# Fitting a minibinder to a ribonuclease P protein

The target is the protein component of ribonuclease P, the enzyme that trims precursor transfer RNAs, from a Rhodocyclaceae bacterium. Its binding site spans helices, strands and loops, with lysines and arginines lying beside hydrophobic side chains. The binder is a helical protein of 92 residues.

Target sequence: MAENTRFRPGQRLHQASEFSAVFKNRRVLRSRLFDLHWRSSMPGQELQTSRLGLVIPKRLARRAVMRNLMKRIAREAFRHRLVMLPPMDLVLKLARKPALIPGEPGLVHPADKVFRQQLAEEIDALLLSLPGVAAHAVRADAPLKAD

Starting binder: GEEAKEEIEKALRLMRELFREYGVDSRFVKRMLEILKEYFKDEEDLEDLKEFYNLMRSYFENGGFDDDELEKFFEIFGDDDEKFIVFLEFLQ

Backbone model:
Amino acid sequence: MAENTRFRPGQRLHQASEFSAVFKNRRVLRSRLFDLHWRSSMPGQELQTSRLGLVIPKRLARRAVMRNLMKRIAREAFRHRLVMLPPMDLVLKLARKPALIPGEPGLVHPADKVFRQQLAEEIDALLLSLPGVAAHAVRADAPLKAD
Amino acid sequence: GEEAKEEIEKALRLMRELFREYGVDSRFVKRMLEILKEYFKDEEDLEDLKEFYNLMRSYFENGGFDDDELEKFFEIFGDDDEKFIVFLEFLQ
């Protein structure tokens, strides 16, 4: 079970300073489970592509199988949307304990298909909510998302 | 129990010595240890604190984290936005 499904070097944040720069920008989109922090390219220092960093604390997801699932789903969602994203640095942070039904007590099984689908949809919606996504997708000649 | 609490106190003292060994300003050491004491206070936290010490030693010895170490840092410590950001700034 490899927890390290590596991004290509140009697709990852590599240093604490890069994460700090994103957080200090104070731009955040929030969902039920995640905070998505972002920072756009600056003039004269433009990024060639978007990059992703992940923050998935043990205190919110104690089992490694759950954290690895979230990392995999987040990376997959990011890769699927990469061509639609204007170049920016992103940090996706787990901000709440996972639950299949919000507010219900009990453990969520990482293999549950409904839960996995909810994670993927939630992260995808965050990515689609980033500023400039629709305009960048047209400029990059990527097809608009069908249906 | 009390044995685990003593081990936590011992690990925090080792952490202080580590920061001093690498020349971290005493005001930052005080503030960083306050954050660590608040985060790592129960028996369940002992193994995470030991891993965190090893990560910090590697950080100082190597002049930074590699990608896997940075992810582990966030896994251990990444659940408090305000303190987390301040801690990252101390590492720079």

All structures and binding outcomes here are computed, not measured. Each mutant is compared with the parent sequence, the best design up to that point, and every mutation is in the binder.

## 1. E75W and G78F

The binder is modified through E75W and G78F, and its predicted affinity falls sharply. In the parent, binder E75 in helix 4 forms salt bridges with target R67 and K71, while loop residue G78 grazes target V55, P57 and K93. The mutant has no reliable pose. Lost charge pairing and crowding by the new rings are both plausible causes.

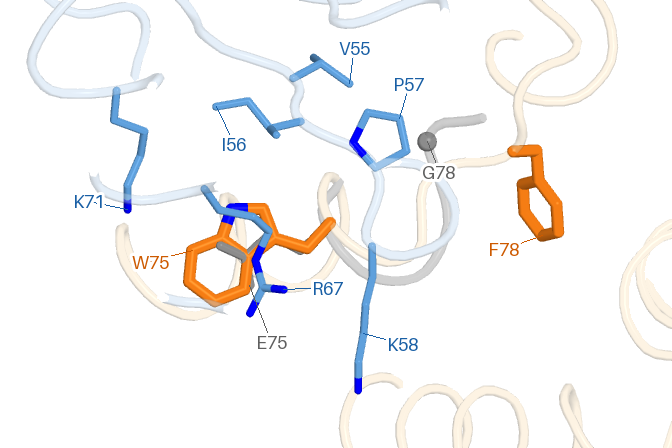
E75W and G78F near target V55, P57, K58, R67 and K71, with old side chains gray, new ones orange and target residues blue. Here and below, any dashes link polar atoms that lie close in one sampled model; the text counts only contacts that most of the models share.

## 2. F40E and D48E

With F40E and D48E, modelled binding deteriorates. Binder loop residue 40 gives up a faint contact with target R59, and the longer acid at 48, in helix 3, pairs with target R62 instead of K58. Binder D79 gains a salt bridge to target R59, but binder Y39 loses its backbone hydrogen bond there. Extra negative charge apparently does not guarantee a better fit to a basic loop.

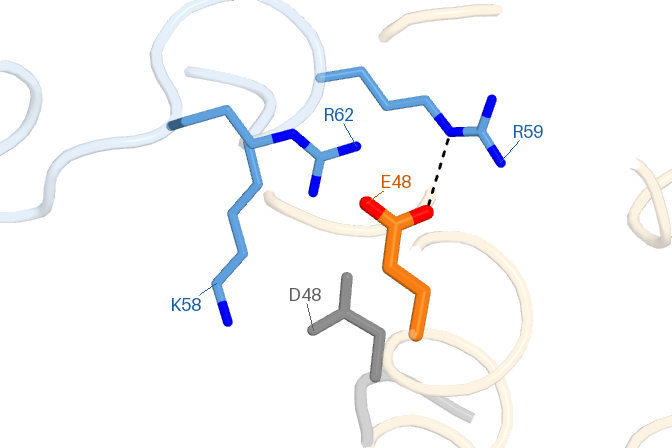
D48E beside target K58, R59 and R62.

## 3. Y39E, E71D, F74Y and L88Y

The model suggests that Y39E, E71D, F74Y and L88Y leave affinity far lower than before, with no dependable pose. In the parent, Y39 rests on target R59, E71 pairs with target R12, K71 and R75, and F74 and L88 both touch target F19. A shorter acid may reach less well and tyrosines may fit poorly, but these effects cannot be separated.

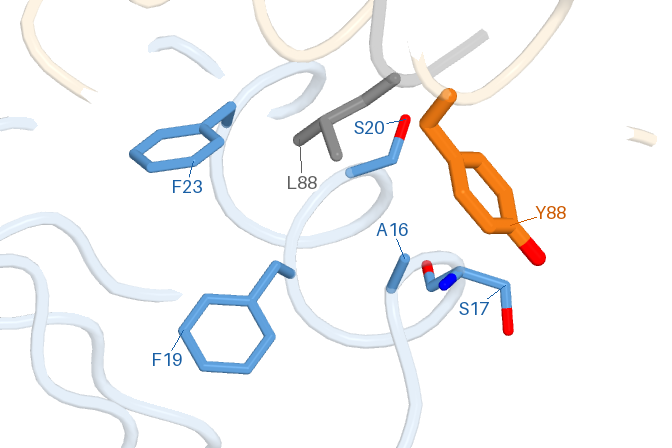
L88Y beside target A16, S17, F19, S20 and F23.

## 4. D67S and F74Y

The model estimates that D67S and F74Y, both in helix 4, diminish binding. Serine keeps the hydrogen bond to target H14 but loses the aspartate's packing there. Tyrosine still lies against target F19 and V55, although its hydroxyl may be unwelcome among nonpolar groups. Binder L88 also slips off target F23.

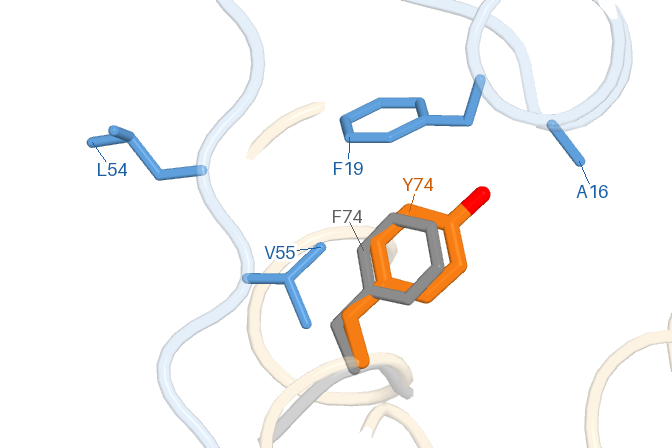
F74Y among target A16, F19, L54 and V55.

## 5. D48K, E71K, G78A and F84T

Here the mutations are D48K, E71K, G78A and F84T, and predicted affinity drops steeply. No pose can be assigned with confidence. Lysines replace acids that paired with target K58 and with target R12, K71 and R75, probably turning attraction into repulsion. The mutant also adds a methyl group at 78 and removes a ring that lay on target F23.

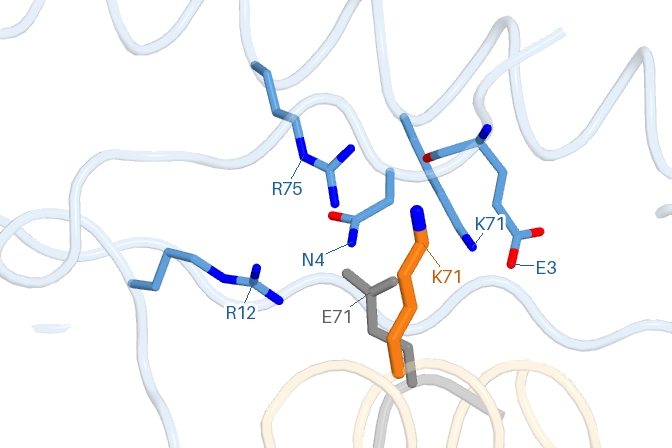
E71K, laid onto the parent's pose, near target R12, K71 and R75.

## 6. D81L and I85L

With D81L and I85L, both in helix 5, modelled binding improves. Binder D81 paired with target K93 but also sat near the like-charged target D35. Leucine instead packs against target F23 and V55, plausibly a better match for that nonpolar surface. L85 keeps the contact with target F23 and adds S20.

Binder E89 gains a hydrogen bond to target S20, while binder F84 leaves target F23 and L88 leaves both. The two mutations are carried forward together.

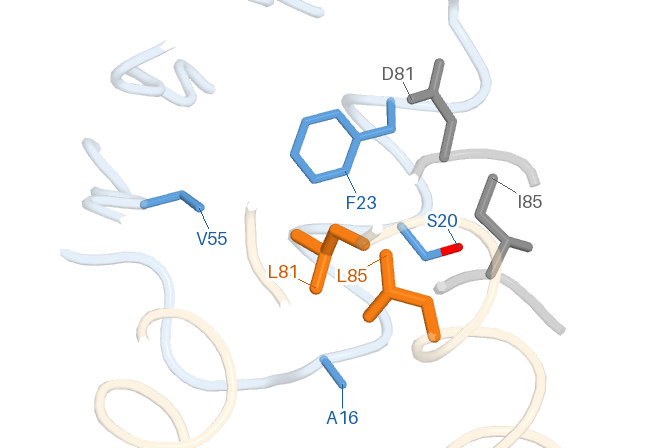
D81L and I85L, with the old binder laid onto the new pose, near target A16, S20, F23 and V55.

## 7. E71F and E75Q

The model suggests that E71F and E75Q leave affinity below that of the new parent. Phenylalanine packs against target L54, I56 and K71 but forfeits the salt bridges to target K71 and R75. Glutamine keeps the backbone hydrogen bond with target K58, yet offers target R67 only a neutral hydrogen bond. These contacts seem a poor exchange for charge pairing.

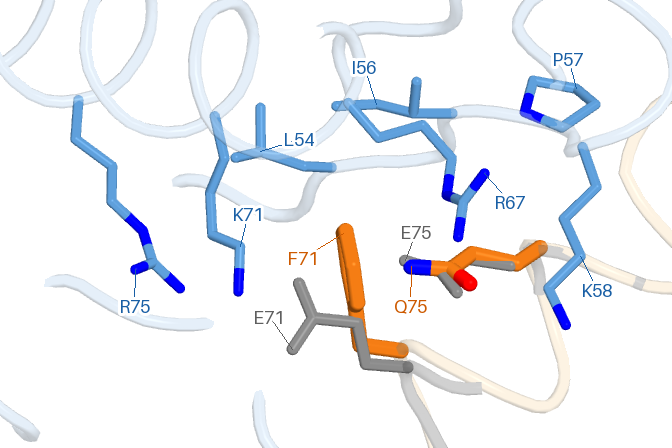
E71F and E75Q near target L54, I56, K58, R67, K71 and R75.

## 8. E51W and E75I

By the model's estimate, E51W and E75I weaken binding. Binder E51, in helix 3, paired with target K58, whereas tryptophan finds no lasting partner. Isoleucine at 75 preserves the backbone bond and packing with target K58 but loses target R67 and K71. Binder D48 also loses a salt bridge to target R62, and a new hydrogen bond from Y39 to target R59 apparently cannot compensate.

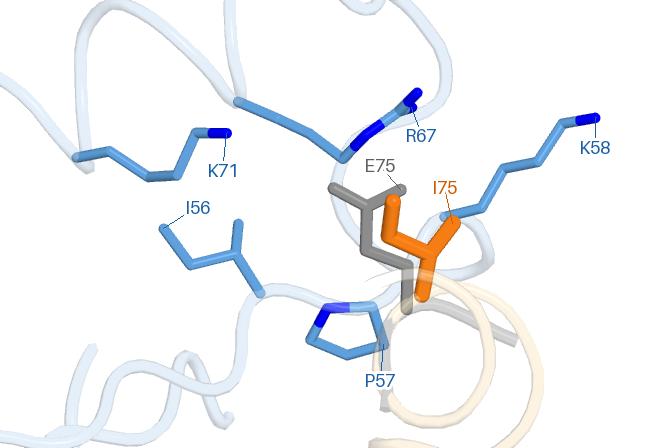
E75I near target K58, R67 and K71.

## 9. E44A, L70Y, L85F and E89D

The binder receives E44A, L70Y, L85F and E89D, and its predicted affinity falls a long way. Tyrosine at 70, in helix 4, leaves target F19 for H14 and hydrogen-bonds to the backbone of target A16. F85 keeps target F23 but trades S20 for K24. D89 retains a salt bridge to target K24 while losing S20, and position 44 still only brushes target R62. The larger rings may disturb the fit, but the contacts do not explain so large a decline.

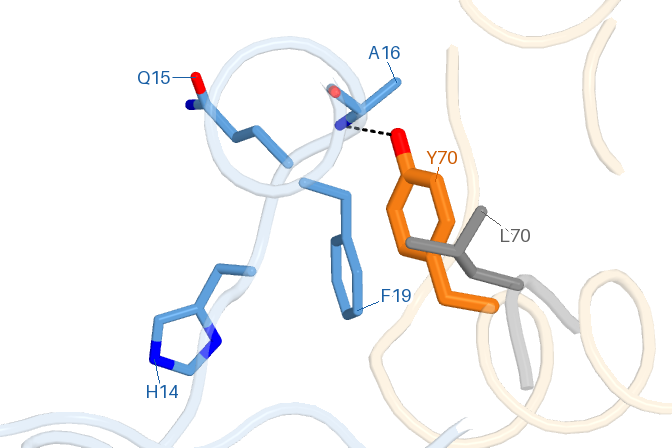
L70Y beside target H14, Q15, A16 and F19.

## 10. E71K and E75K

With E71K and E75K, modelled binding deteriorates severely and the pose becomes uncertain. The parent's glutamates pair with target R67, K71 and R75. Lysines would bring positive charge to this already positive cluster, so repulsion is the likely explanation.

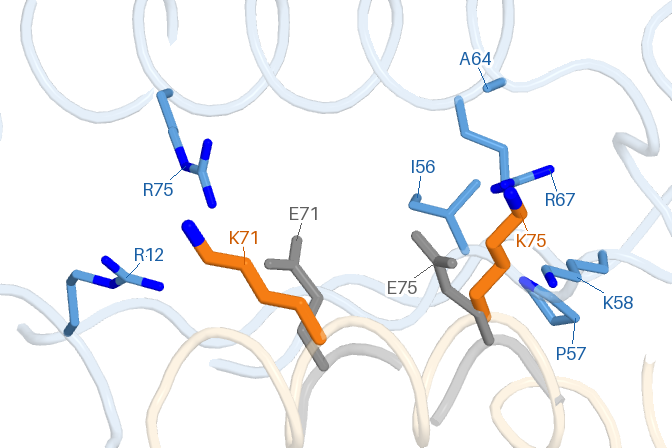
E71K and E75K, laid onto the parent's pose, near target R12, K58, R67 and R75.

## 11. G78E and D79E

The model suggests that G78E and D79E leave affinity much lower, with no trustworthy pose. In the parent this loop runs close to the target, with binder D79 resting on target R59. Phenylalanine, alanine and now glutamate at 78 all accompany large losses, though never alone. The loop may need glycine's small size or backbone freedom.

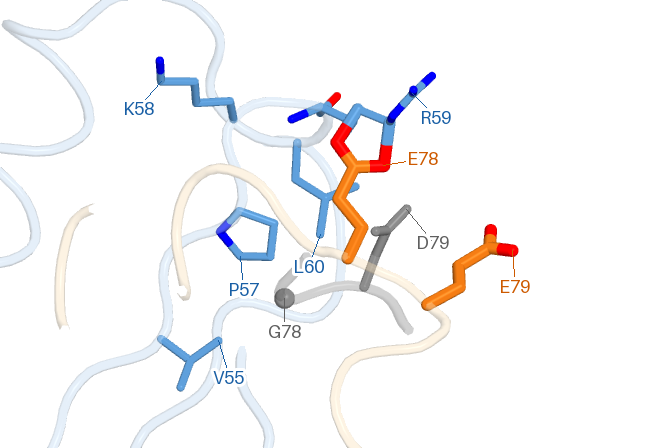
G78E and D79E near target V55, P57, K58, R59 and L60.

## 12. Y39R and F84L

The model estimates that Y39R and F84L strengthen binding. Arginine, in helix 2, keeps the tyrosine's packing and backbone hydrogen bond with target R59, despite their like charges. In helix 5, L84 reaches target F23, where the parent's phenylalanine has no stable contact.

Binder G78 gains a backbone hydrogen bond to target K93, D79 pairs with target R59, and L88 regains target S20. Binder E75, L81 and L85 lose some packing. The benefit may come from this overall resettling, and the mutant becomes the parent sequence.

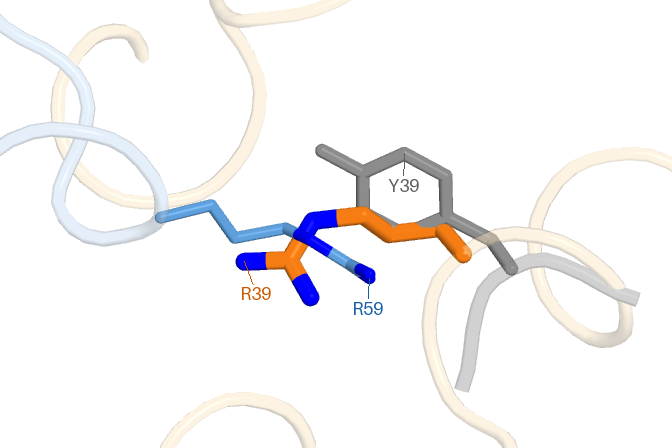
Y39R beside target R59.

## 13. R39I, D45S, L70K and F74V

The next mutant carries R39I, D45S, L70K and F74V, and its predicted affinity plunges. No convincing pose emerges. Serine cannot reproduce the salt bridge from binder D45 to target R59, which R39 also touches. Lysine brings charge where L70 covered target Q15, A16 and F19, and valine probably underfills the space against target F19 and V55. Any of these could contribute.

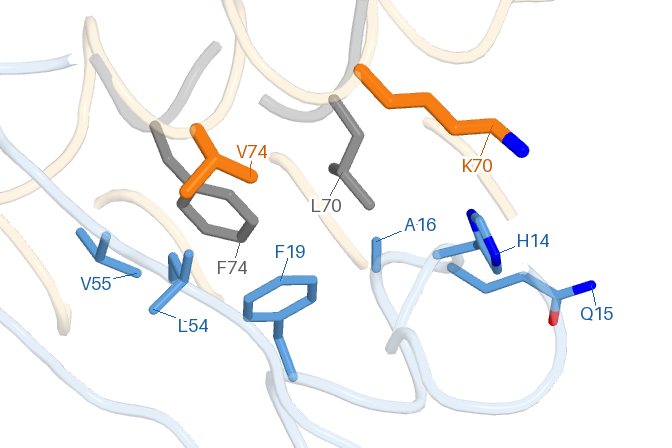
L70K and F74V near target Q15, A16, F19 and V55.

## 14. E44L, D67Q, F74S and E75K

With E44L, D67Q, F74S and E75K, modelled binding is far poorer, and the pose is unresolved. Binder E44 is marginal to the interface, while D67 hydrogen-bonds to target H14. The likelier causes are the loss of the ring against target F19 and V55 and the charge reversal facing target R67 and K71.

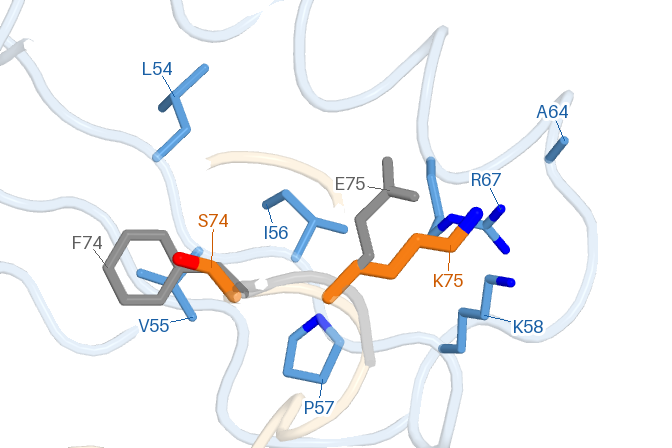
F74S and E75K, laid onto the parent's pose, near target V55, K58 and R67.

## 15. L81S and L88S

The model suggests that L81S and L88S leave affinity greatly reduced. Both leucines lay on target F23, and L88 also covered target A16 and S20. S81 makes no persistent contact, and S88 keeps only target A16. Binder L70 and L85 gain some packing, but Q92 loses its hydrogen bond to target S20. Small polar side chains probably leave the target's phenylalanine too exposed.

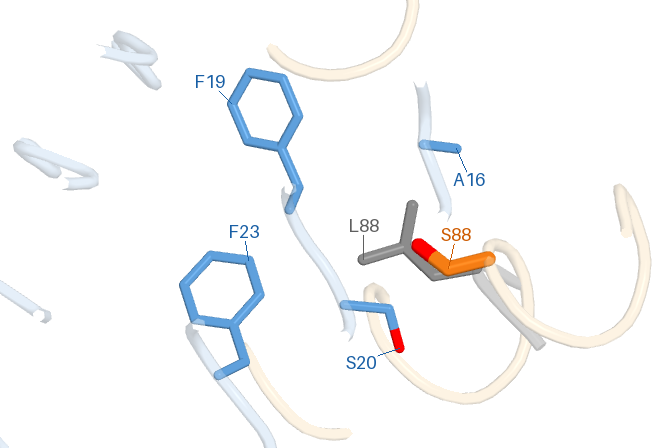
L88S beside target A16, F19, S20 and F23.

## 16. E75Y and Q92T

By the model's estimate, E75Y and Q92T reduce binding. Tyrosine keeps the backbone bond with target K58 and packs against target K58 and R67, but cannot form the glutamate's salt bridges. Binder D48 and E51 lose theirs too. At the binder's tip, threonine adds packing on target A16 but gives up the hydrogen bond to S20. Again, packing seems not to replace charge at 75.

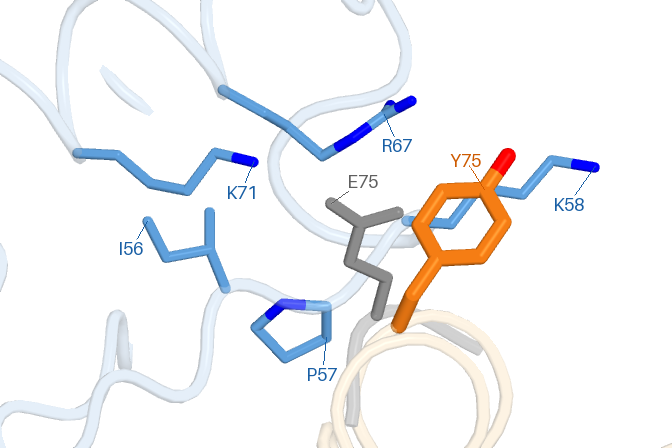
E75Y near target K58, R67 and K71.

## 17. R20E, L70M, E89D and Q92S

The binder is modified through R20E, L70M, E89D and Q92S, and its predicted affinity rises. Binder position 20, in helix 1, makes no sustained contact before or after, though an acid may suit the target's positive charge from a distance. M70 retains only target A16 of the leucine's partners. D89 keeps the salt bridge to target K24 and adds a hydrogen bond to S20, while S92 shifts its hydrogen bond from target S20 to the backbone of S17.

Binder L85 gains target K24, and L91 loses target A16. E89D also appears in mutant 9, so no single mutation can take the credit. All four are kept.

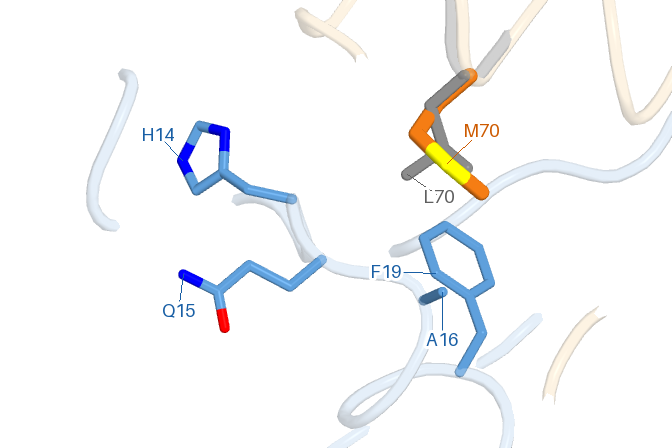
L70M beside target H14, Q15, A16 and F19.

## What the target asks of a binder

Mutant 17, which inherits the mutations of mutants 6 and 12, is the best design. It is predicted to bind far better than the starting sequence, with a confidently modelled interface.

Final binder: GEEAKEEIEKALRLMRELFEEYGVDSRFVKRMLEILKERFKDEEDLEDLKEFYNLMRSYFENGGFDDDEMEKFFEIFGDDLEKLLVFLDFLS

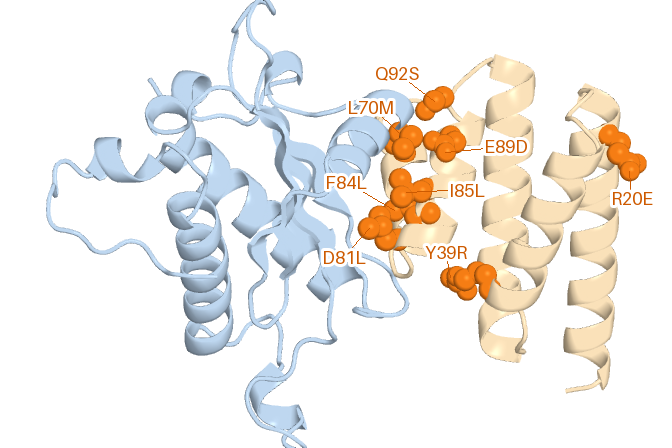
The final complex, with the target pale blue, the binder pale orange and side chains that differ from the start as orange spheres.

The predictions favor acids facing the target's basic residues. Binder E71 and E75 pair with target R67, K71 and R75, D48 and E51 with K58, D45 and D79 with R59, and D67 with R12. Arginine is tolerated at binder position 39, where a backbone hydrogen bond holds target R59.

They also favor hydrophobic cover for the target's phenylalanines: binder F74 against target F19 and V55, and leucines at 81, 84, 85 and 88 around target F23. At the edge, leucine or methionine at 70 meets target A16, and the short polar D89 and S92 engage target S17, S20 and K24.

The predictions disfavor neutral or positive replacements at 71 and 75, any side chain at glycine 78, smaller or more polar residues at 74, tyrosine or lysine at 70, and serines at 81 and 88. Because every mutant combines mutations, these preferences remain inferences.